A tryptophan near the start of a helix is the landmark of this site, the only one on a surface that also offers several arginines, a few glutamines and a small nonpolar patch. It belongs to our target, DNA-3-methyladenine glycosylase II from Alphaproteobacteria.

The target sequence: MASDRLTSHPALLQALQCLDQQDGQLAAARAQFGNPPDRFEPAQFSSLVRIILGQQISRQVAVALWGRMSEQGLTDAQALAPLPYENLQSIGLSRRKAEYIIDLARAETNGELNLTELNKADSETFTTKLISYRGIGGWTVSNYRLFCLADFNAWPGNDLALMEAVKRLKHLDQRPSHTEMDRFADGWHPYRGAAALMLWHLYSCLVRDGTPTG

The starting design, a 72-residue minibinder: QITADQIFALAAAHDDANDDDDGDGNGGGLTDAEIDDRMVSLLRKKYPAIFSDMSPDDIWAYVDAILEAWRQ

Computed backbone of the complex, before any changes:
């Protein structure tokens, strides 16, 4: 928690410096609110499970459920693959997520998925392989690439916090549409992921400080 | 007072009721605010004696307290 206040990731710091030159409003936001926190995770199977777990549930619930899985040692493919789906449901996961996670663990243990090798692949190969699994789409892939692979040009796309942050950053009357967000992101290439991290940080600072939007 | 297990069960039941299996982690465009509003609505419906008169902020403070206590 306290360690979340500053990033030490050198490639991120370089990307943020470049973004300062590309977008003066992002530069001003970074000067005011500081760097995004260091939230990077190892590029490993358990990190992918954690991202899947967080789909479509509130962060507070996701954090608590992950803690429950971690306490029981149910975070790696070898521990998960032999489980019946009901074991994850009894922890508190939905049936859908229990199926996604255990089926993915079985693919990893039987070699159909080789995440270690896939981590080394280019973005297109990585994305194509992972979205082939039920329960994994573009949002999950982008989050893994950003937080686990440090791909600072990965773009999370359809994310409410990013849309709200851009609305505030650019002084817009309404949240940008998905298409308008992609146009803003084009201007941040090749550091779109670093921009997303800064925008999430901006959102967190504005919401955590309790500042009303209206 | 409700338990952490009751909170997890409510979230899980709703997640299972969603028959969209597209694999996009945001459920075809649901925002974080929509996800949070959904959970508030579910809590009010299932446990109205506790939550029907609470603001969303008060509901989340209540839930956070339960989940923090459970983790300790």
């Amino acid at each position: 928690m306290a360690s979340d206040r500053l990033t030490s990731h050198p490639a991120l710091l370089q990307a943020l410096q470049c973004l300062d030159q590309q977008d003066g409003q992002l530069a001003a936001a970074r000067a005011q609110f500081g760097n995004p926190p260091d939230r990077f995770e190892p590029a490993q199977f358990s990190s992918l499970v954690r991202i899947i777990l967080g789909q479509q549930i509130s962060r507070q619930v996701a954090v608590a459920l992950w803690g429950r899985m971690s306490e029981q040692g149910l975070t790696d493919a070898q521990a998960l693959a032999p489980l019946p789906y009901e074991n994850l449901q009894s922890i508190g996961l939905s049936r859908r997520k229990a199926e996604y996670i255990i089926d993915l663990a079985r693919a990893e243990t039987n070699g159909e998925l080789n995440l270690t090798e896939l981590n080394k692949a280019d973005s297109e190969t990585f994305t194509t392989k992972l979205i082939s699994y039920r329960g994994i789409g573009g949002w999950t892939v982008s989050n893994y690439r950003l937080f686990c692979l440090a791909d600072f040009n990965a773009w999370p796309g359809n994310d409410l916090a990013l849309m709200e942050a851009v609305k505030r950053l650019k002084h817009l009357d309404q949240r940008p549409s998905h298409t308008e967000m992609d146009r803003f992101a084009d201007g941040w290439h090749p550091y779109r992921g670093a921009a997303a991290l800064m925008l999430w940080h901006l959102y967190s600072c504005l919401v955590r400080d309790g500042t009303p939007t209206g | 007072q409700i338990t952490a297990d009751q909170i997890f069960a409510l979230a899980a039941a709703h997640d299972d009721a969603n028959d969209d299996d597209d694999g996009d982690g945001n459920g075809g465009g649901l925002t974080d605010a929509e996800i949070d509003d959904r959970m508030v609505s579910l809590l009010r419906k299932k446990y109205p004696a506790i939550f029907s008169d609470m603001s969303p902020d008060d509901i989340w403070a209540y839930v956070d307290a339960i989940l923090e206590a459970w983790r300790q």

All structures and binding effects here are predicted by a model, and experiments might tell another story. Each variant is made from the baseline, the best design so far, and compared with it. Positions refer to the binder, while names such as W139, that tryptophan, belong to the target unless marked otherwise.

Problem. In helix 1, the asparagine at position 18 hydrogen-bonds to R96 through its backbone. What follows from N to Y at position 18?

Solution. By the model, binding is about as likely as before, so the baseline stays. Tyrosine keeps the backbone bond, which needs no particular side chain, and rests against Q56 without evident benefit.

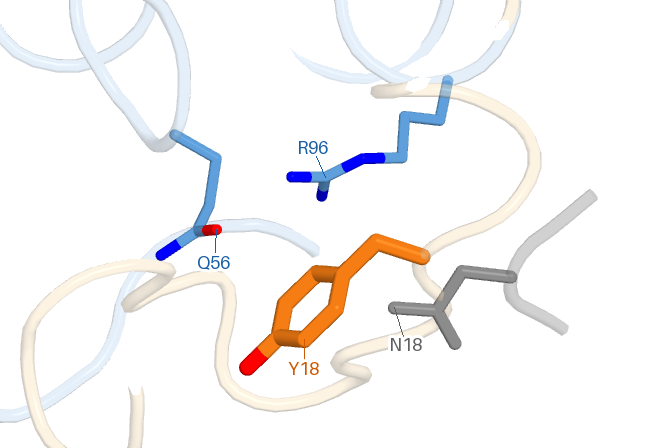
N to Y at position 18 beside Q56 and R96, with the old side chain gray, the new one orange and target residues blue. Only one of the repeated predictions is pictured each time, with dashes for its possible hydrogen bonds; the discussion ignores those that don't recur across predictions.

Problem. A nearby aspartate lies against S94 and R95 and hydrogen-bonds to the backbone of R95 and R96. What does D to G at position 16 do?

Solution. The predicted chance of binding hardly moves, and the baseline holds. Glycine only grazes R96, and contacts from position 8 to R68 and position 15 to S94 are reduced. These losses leave the tolerance unexplained.

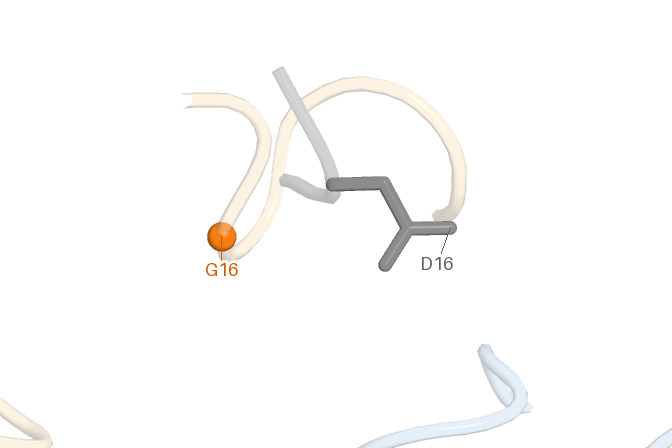
D to G at position 16, with the old binder laid onto the new pose and no target residue near enough to draw.

Problem. In helix 4, a tryptophan leans on S58 and Q60. How does W to S at position 60 fare?

Solution. This variant is less likely to bind, by the model, and is dropped. Serine and binder D64 both hydrogen-bond to Q60, but binder D36 loses its bond to S58. The new bonds probably cannot substitute for the broad ring.

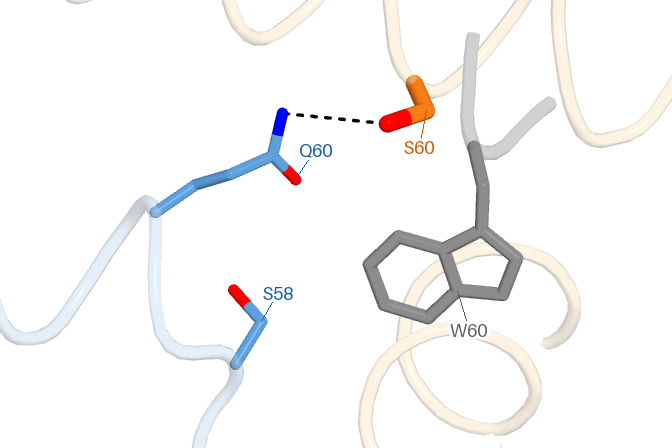
W to S at position 60, with S58 and Q60.

Problem. In the binder's long loop, an asparagine touches W139 and hydrogen-bonds to the backbone of N158. What about N to D at position 26?

Solution. The model finds binding no more or less likely, so asparagine remains. Aspartate has no stable contact here, suggesting that the old ones contribute little.

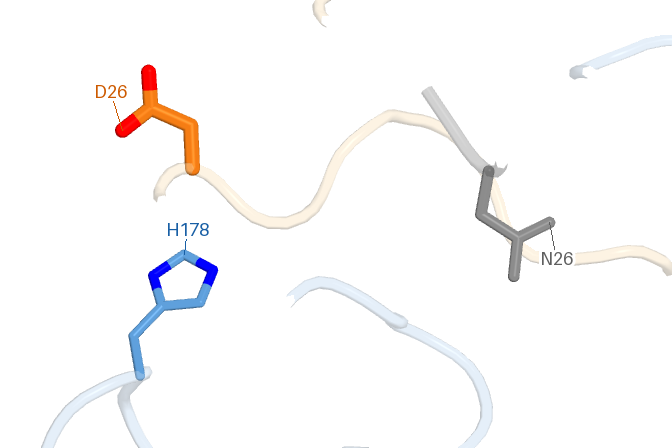
N to D at position 26 near H178, with the old binder laid onto the new pose.

Problem. The preceding glycine bonds to Q56 through its backbone. What comes of G to S at position 25?

Solution. Binding is predicted to be about equally likely, and the baseline stands. Serine brushes Q55 and W139 and gives up the Q56 bond, which appears dispensable.

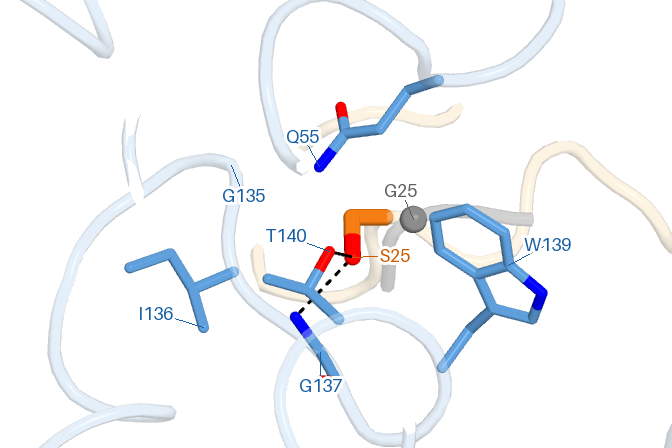
G to S at position 25, with Q55, G137, W139 and T140.

Problem. A methionine in helix 2 only just reaches S58. Does M to S at position 39 matter?

Solution. It does: the model rates the variant less likely to bind, and methionine stays. Serine also skims S58, but the bond from binder D36 to S58 disappears. Methionine may support the binder's own packing and so hold that aspartate in place.

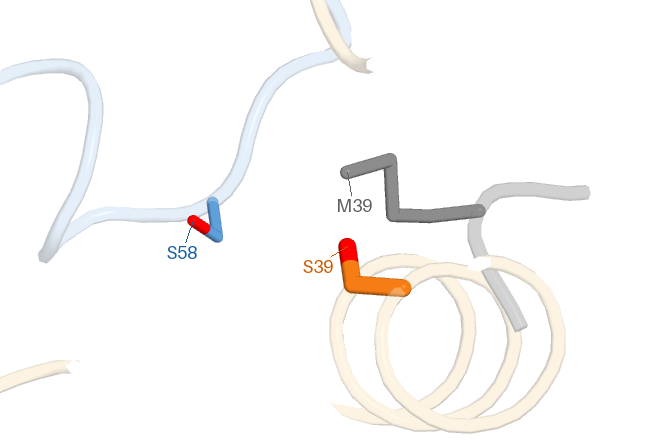
M to S at position 39, with S58.

Problem. An aspartate in helix 4 makes glancing contact with Q60. What would you expect from D to N at position 64?

Solution. Binding becomes more likely, by the model, and this is the new baseline. Asparagine settles against Q60, although binder F8 loses touch with R68. A neutral amide plausibly sits beside glutamine more easily than a charge that must shed water.

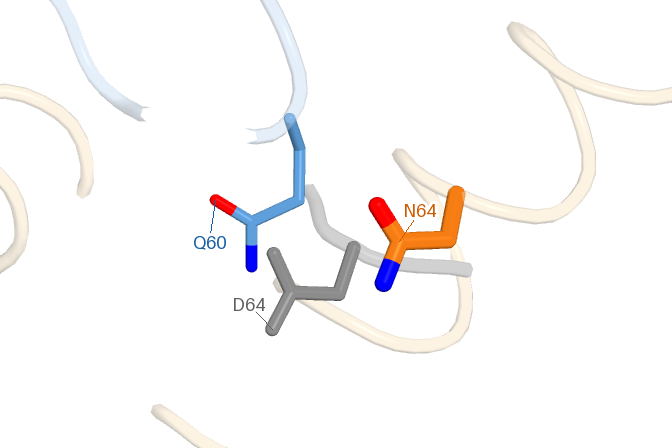
D to N at position 64, with Q60.

Problem. Binder F8, in helix 1, nestles against V61, A64, L65 and G92, while binder E34, in helix 2, forms a salt bridge with R175. What happens with F to W at position 8 plus E to F at position 34?

Solution. The variant is far less likely to bind, by the model, and is discarded. It cannot be placed reliably on the target, so its contacts are unknown. Crowding at position 8 or the removed salt bridge could be responsible, but the pair does not separate them.

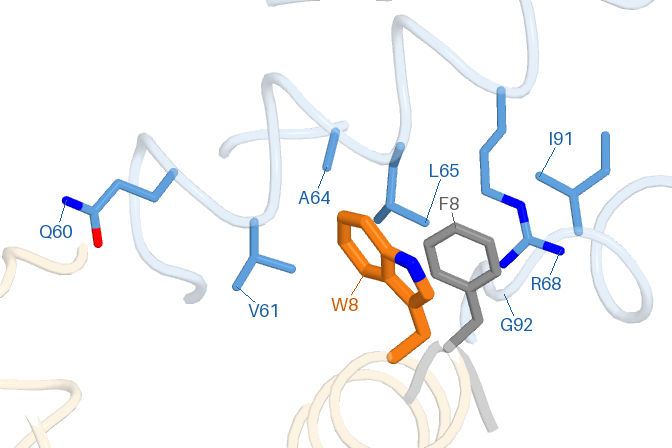
F to W at position 8, with V61, A64, L65, R68 and G92.

Problem. Binder A12, in helix 1, sits against S94, and binder R38, in helix 2, hydrogen-bonds to the backbone of Q56. How do A to S at position 12 and R to L at position 38 fare together?

Solution. Predicted binding is less likely, so neither is kept. Serine only skirts G92, L93 and S94, and leucine finds no lasting partner. Contacts with R68, R95 and T140 also lapse elsewhere. Losing either the snug alanine fit or the arginine's bond might unsettle the interface.

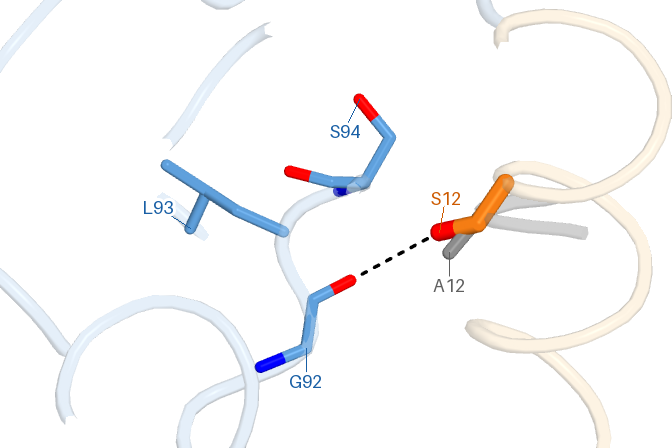
A to S at position 12, with G92, L93 and S94.

Problem. Binder F8 covers V61, A64, L65 and G92, and a loop glycine lightly meets Q55, Y100 and G135. What of F to H at position 8 with G to P at position 23?

Solution. The model sees little change in the likelihood of binding, and the baseline stays. Histidine contacts A64, L65, R68 and G92, while proline grazes Y100, G135 and I136. A ring of similar size seems able to cover much the same patch.

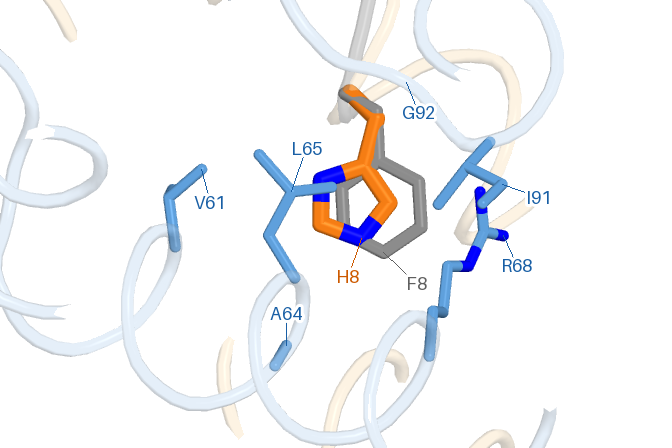
F to H at position 8, with V61, A64, L65, R68 and G92.

Problem. An aspartate in helix 1 touches and hydrogen-bonds to S94 and forms a salt bridge with K97. Where does D to A at position 15 lead?

Solution. To a design less likely to bind, by the model, so aspartate is retained. Alanine scarcely reaches Q56 and I57. Binder D16 gains a bond to S94 but loses contacts with R95 and R96. The charge pair with K97 probably helps anchor this helix.

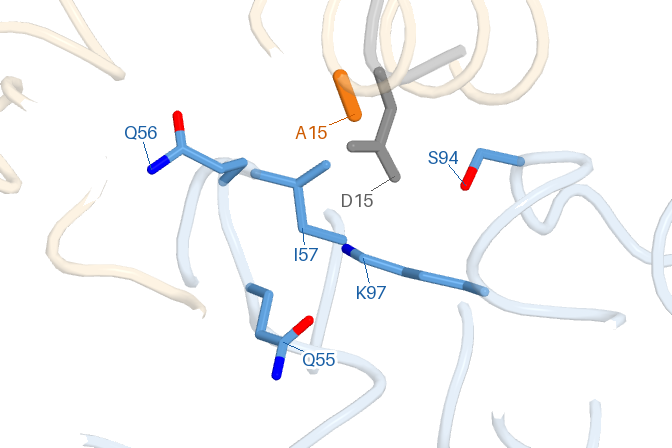
D to A at position 15, with Q56, I57, S94 and K97.

Problem. In the present baseline, binder N26 hydrogen-bonds to Q56 and touches W139. What does N to D at position 26 do here?

Solution. The computed likelihood of binding is about level, and the baseline is unchanged. Aspartate lies against Q55, G137 and W139, bonding to the backbone from G137 through T140 and to the T140 side chain. Binder D24 loses contacts with that stretch, so one aspartate may simply displace another.

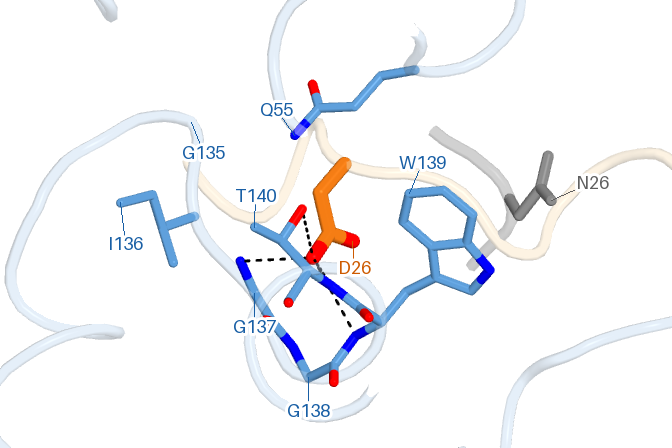
N to D at position 26 near Q55 and G137 through T140, with the old binder laid onto the new pose.

Problem. Toward the end of helix 4, a tryptophan rests on A64 and R68. What results from W to D at position 70?

Solution. By the model, this variant is far more likely to bind, and it becomes the baseline. Aspartate forms a salt bridge with R68, and binder F8 regains contact with that arginine. R68 apparently suits an opposite charge better than a bulky ring here.

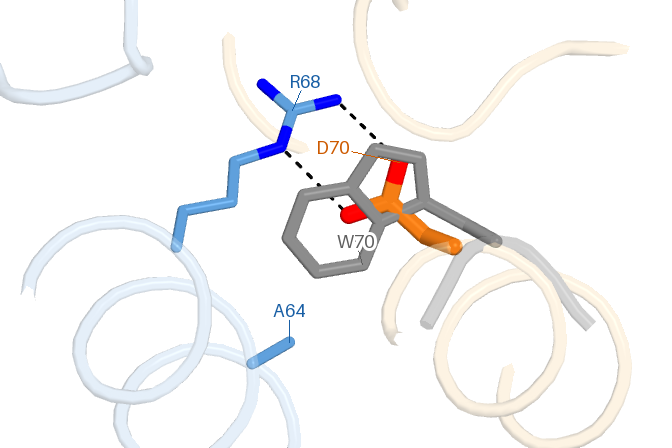
W to D at position 70, with A64 and R68.

Problem. Binder N26 now touches only W139. How does N to D at position 26 fare on this baseline?

Solution. Binding is about as likely as before, by the model, and the replacement is not adopted. Aspartate bonds to T140 and the backbone of G137, W139 and T140, while binder D21 pairs with R134. Helix starts generally welcome negative charge, but the cost of shedding water may cancel the gain.

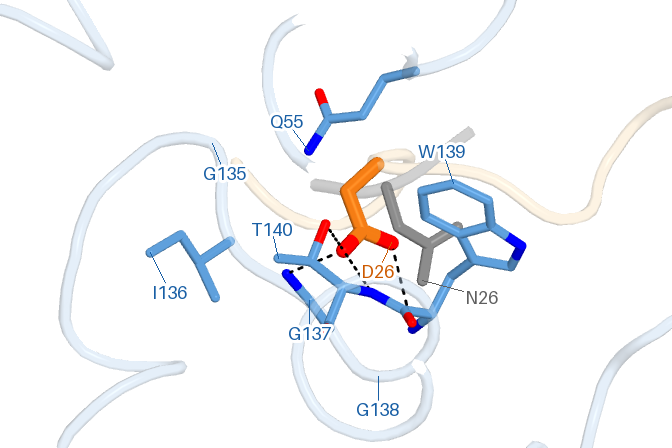
N to D at position 26, with G137, W139 and T140.

Problem. Binder D19, in the loop, grazes R96, and binder N26 touches W139. What happens with D to A at position 19 alongside N to D at position 26?

Solution. The model judges the pair more likely to bind, and both enter the baseline. Alanine fits against R96, aspartate again bonds to G137, W139 and T140, and binder G28 gains a backbone hydrogen bond with L160. Since the replacement at position 26 alone changes little, alanine seems to make the difference, by itself or in combination, perhaps by easing repulsion within an acidic loop.

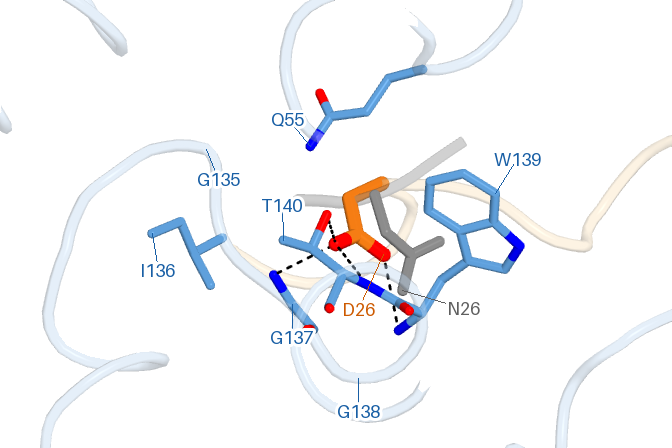
N to D at position 26, with Q55, G137, W139 and T140.

Problem. In helix 2, binder D32 lightly meets R208, and binder A33 just reaches Y203. What about D to T at position 32 with A to V at position 33?

Solution. Binding is less likely, by the model, and both are set aside. Threonine skims Y203 and R208, and valine presses on Y203, V207 and R208, but the backbone bond to L160 is lost. Added bulk may shift the loop, or the charge near R208 may be missed.

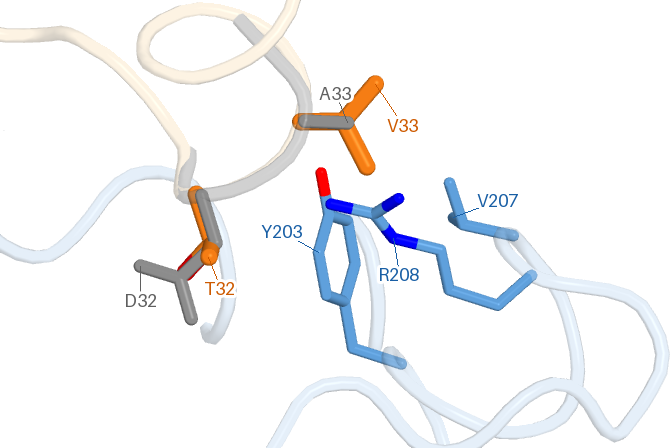
D to T at position 32 and A to V at position 33, with Y203, V207 and R208.

The best design therefore carries D to A at position 19, N to D at position 26, D to N at position 64 and W to D at position 70. By the model, it is far more likely to bind than the starting design, and its interface is predicted with confidence.

Its sequence: QITADQIFALAAAHDDANADDDGDGDGGGLTDAEIDDRMVSLLRKKYPAIFSDMSPDDIWAYVNAILEADRQ

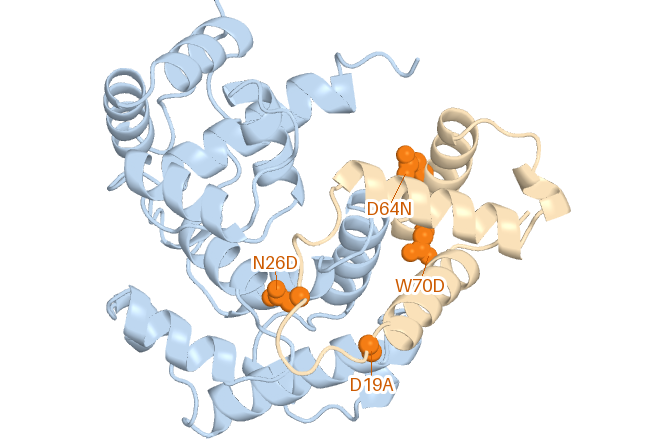
The whole final complex, with the target pale blue, the binder pale orange and side chains that differ from the start as orange spheres.

What, then, does this target want? The predictions favor well-placed acids: aspartate at position 70 joins binder D5 at R68, and aspartate at position 15 meets S94, R96 and K97. They also favor a ring of moderate size at position 8, tryptophan at position 60 and a neutral amide at position 64 beside Q60. In the loop, they prefer alanine at position 19 against R96 together with aspartate at position 26 beside W139.

The same predictions argue against serine at position 39 or 60, each accompanied by loss of the bond from binder D36 to S58, and against alanine at position 15. They also disfavor three pairs whose members are not tested separately: tryptophan and phenylalanine at positions 8 and 34, serine and leucine at 12 and 38, and threonine and valine at 32 and 33.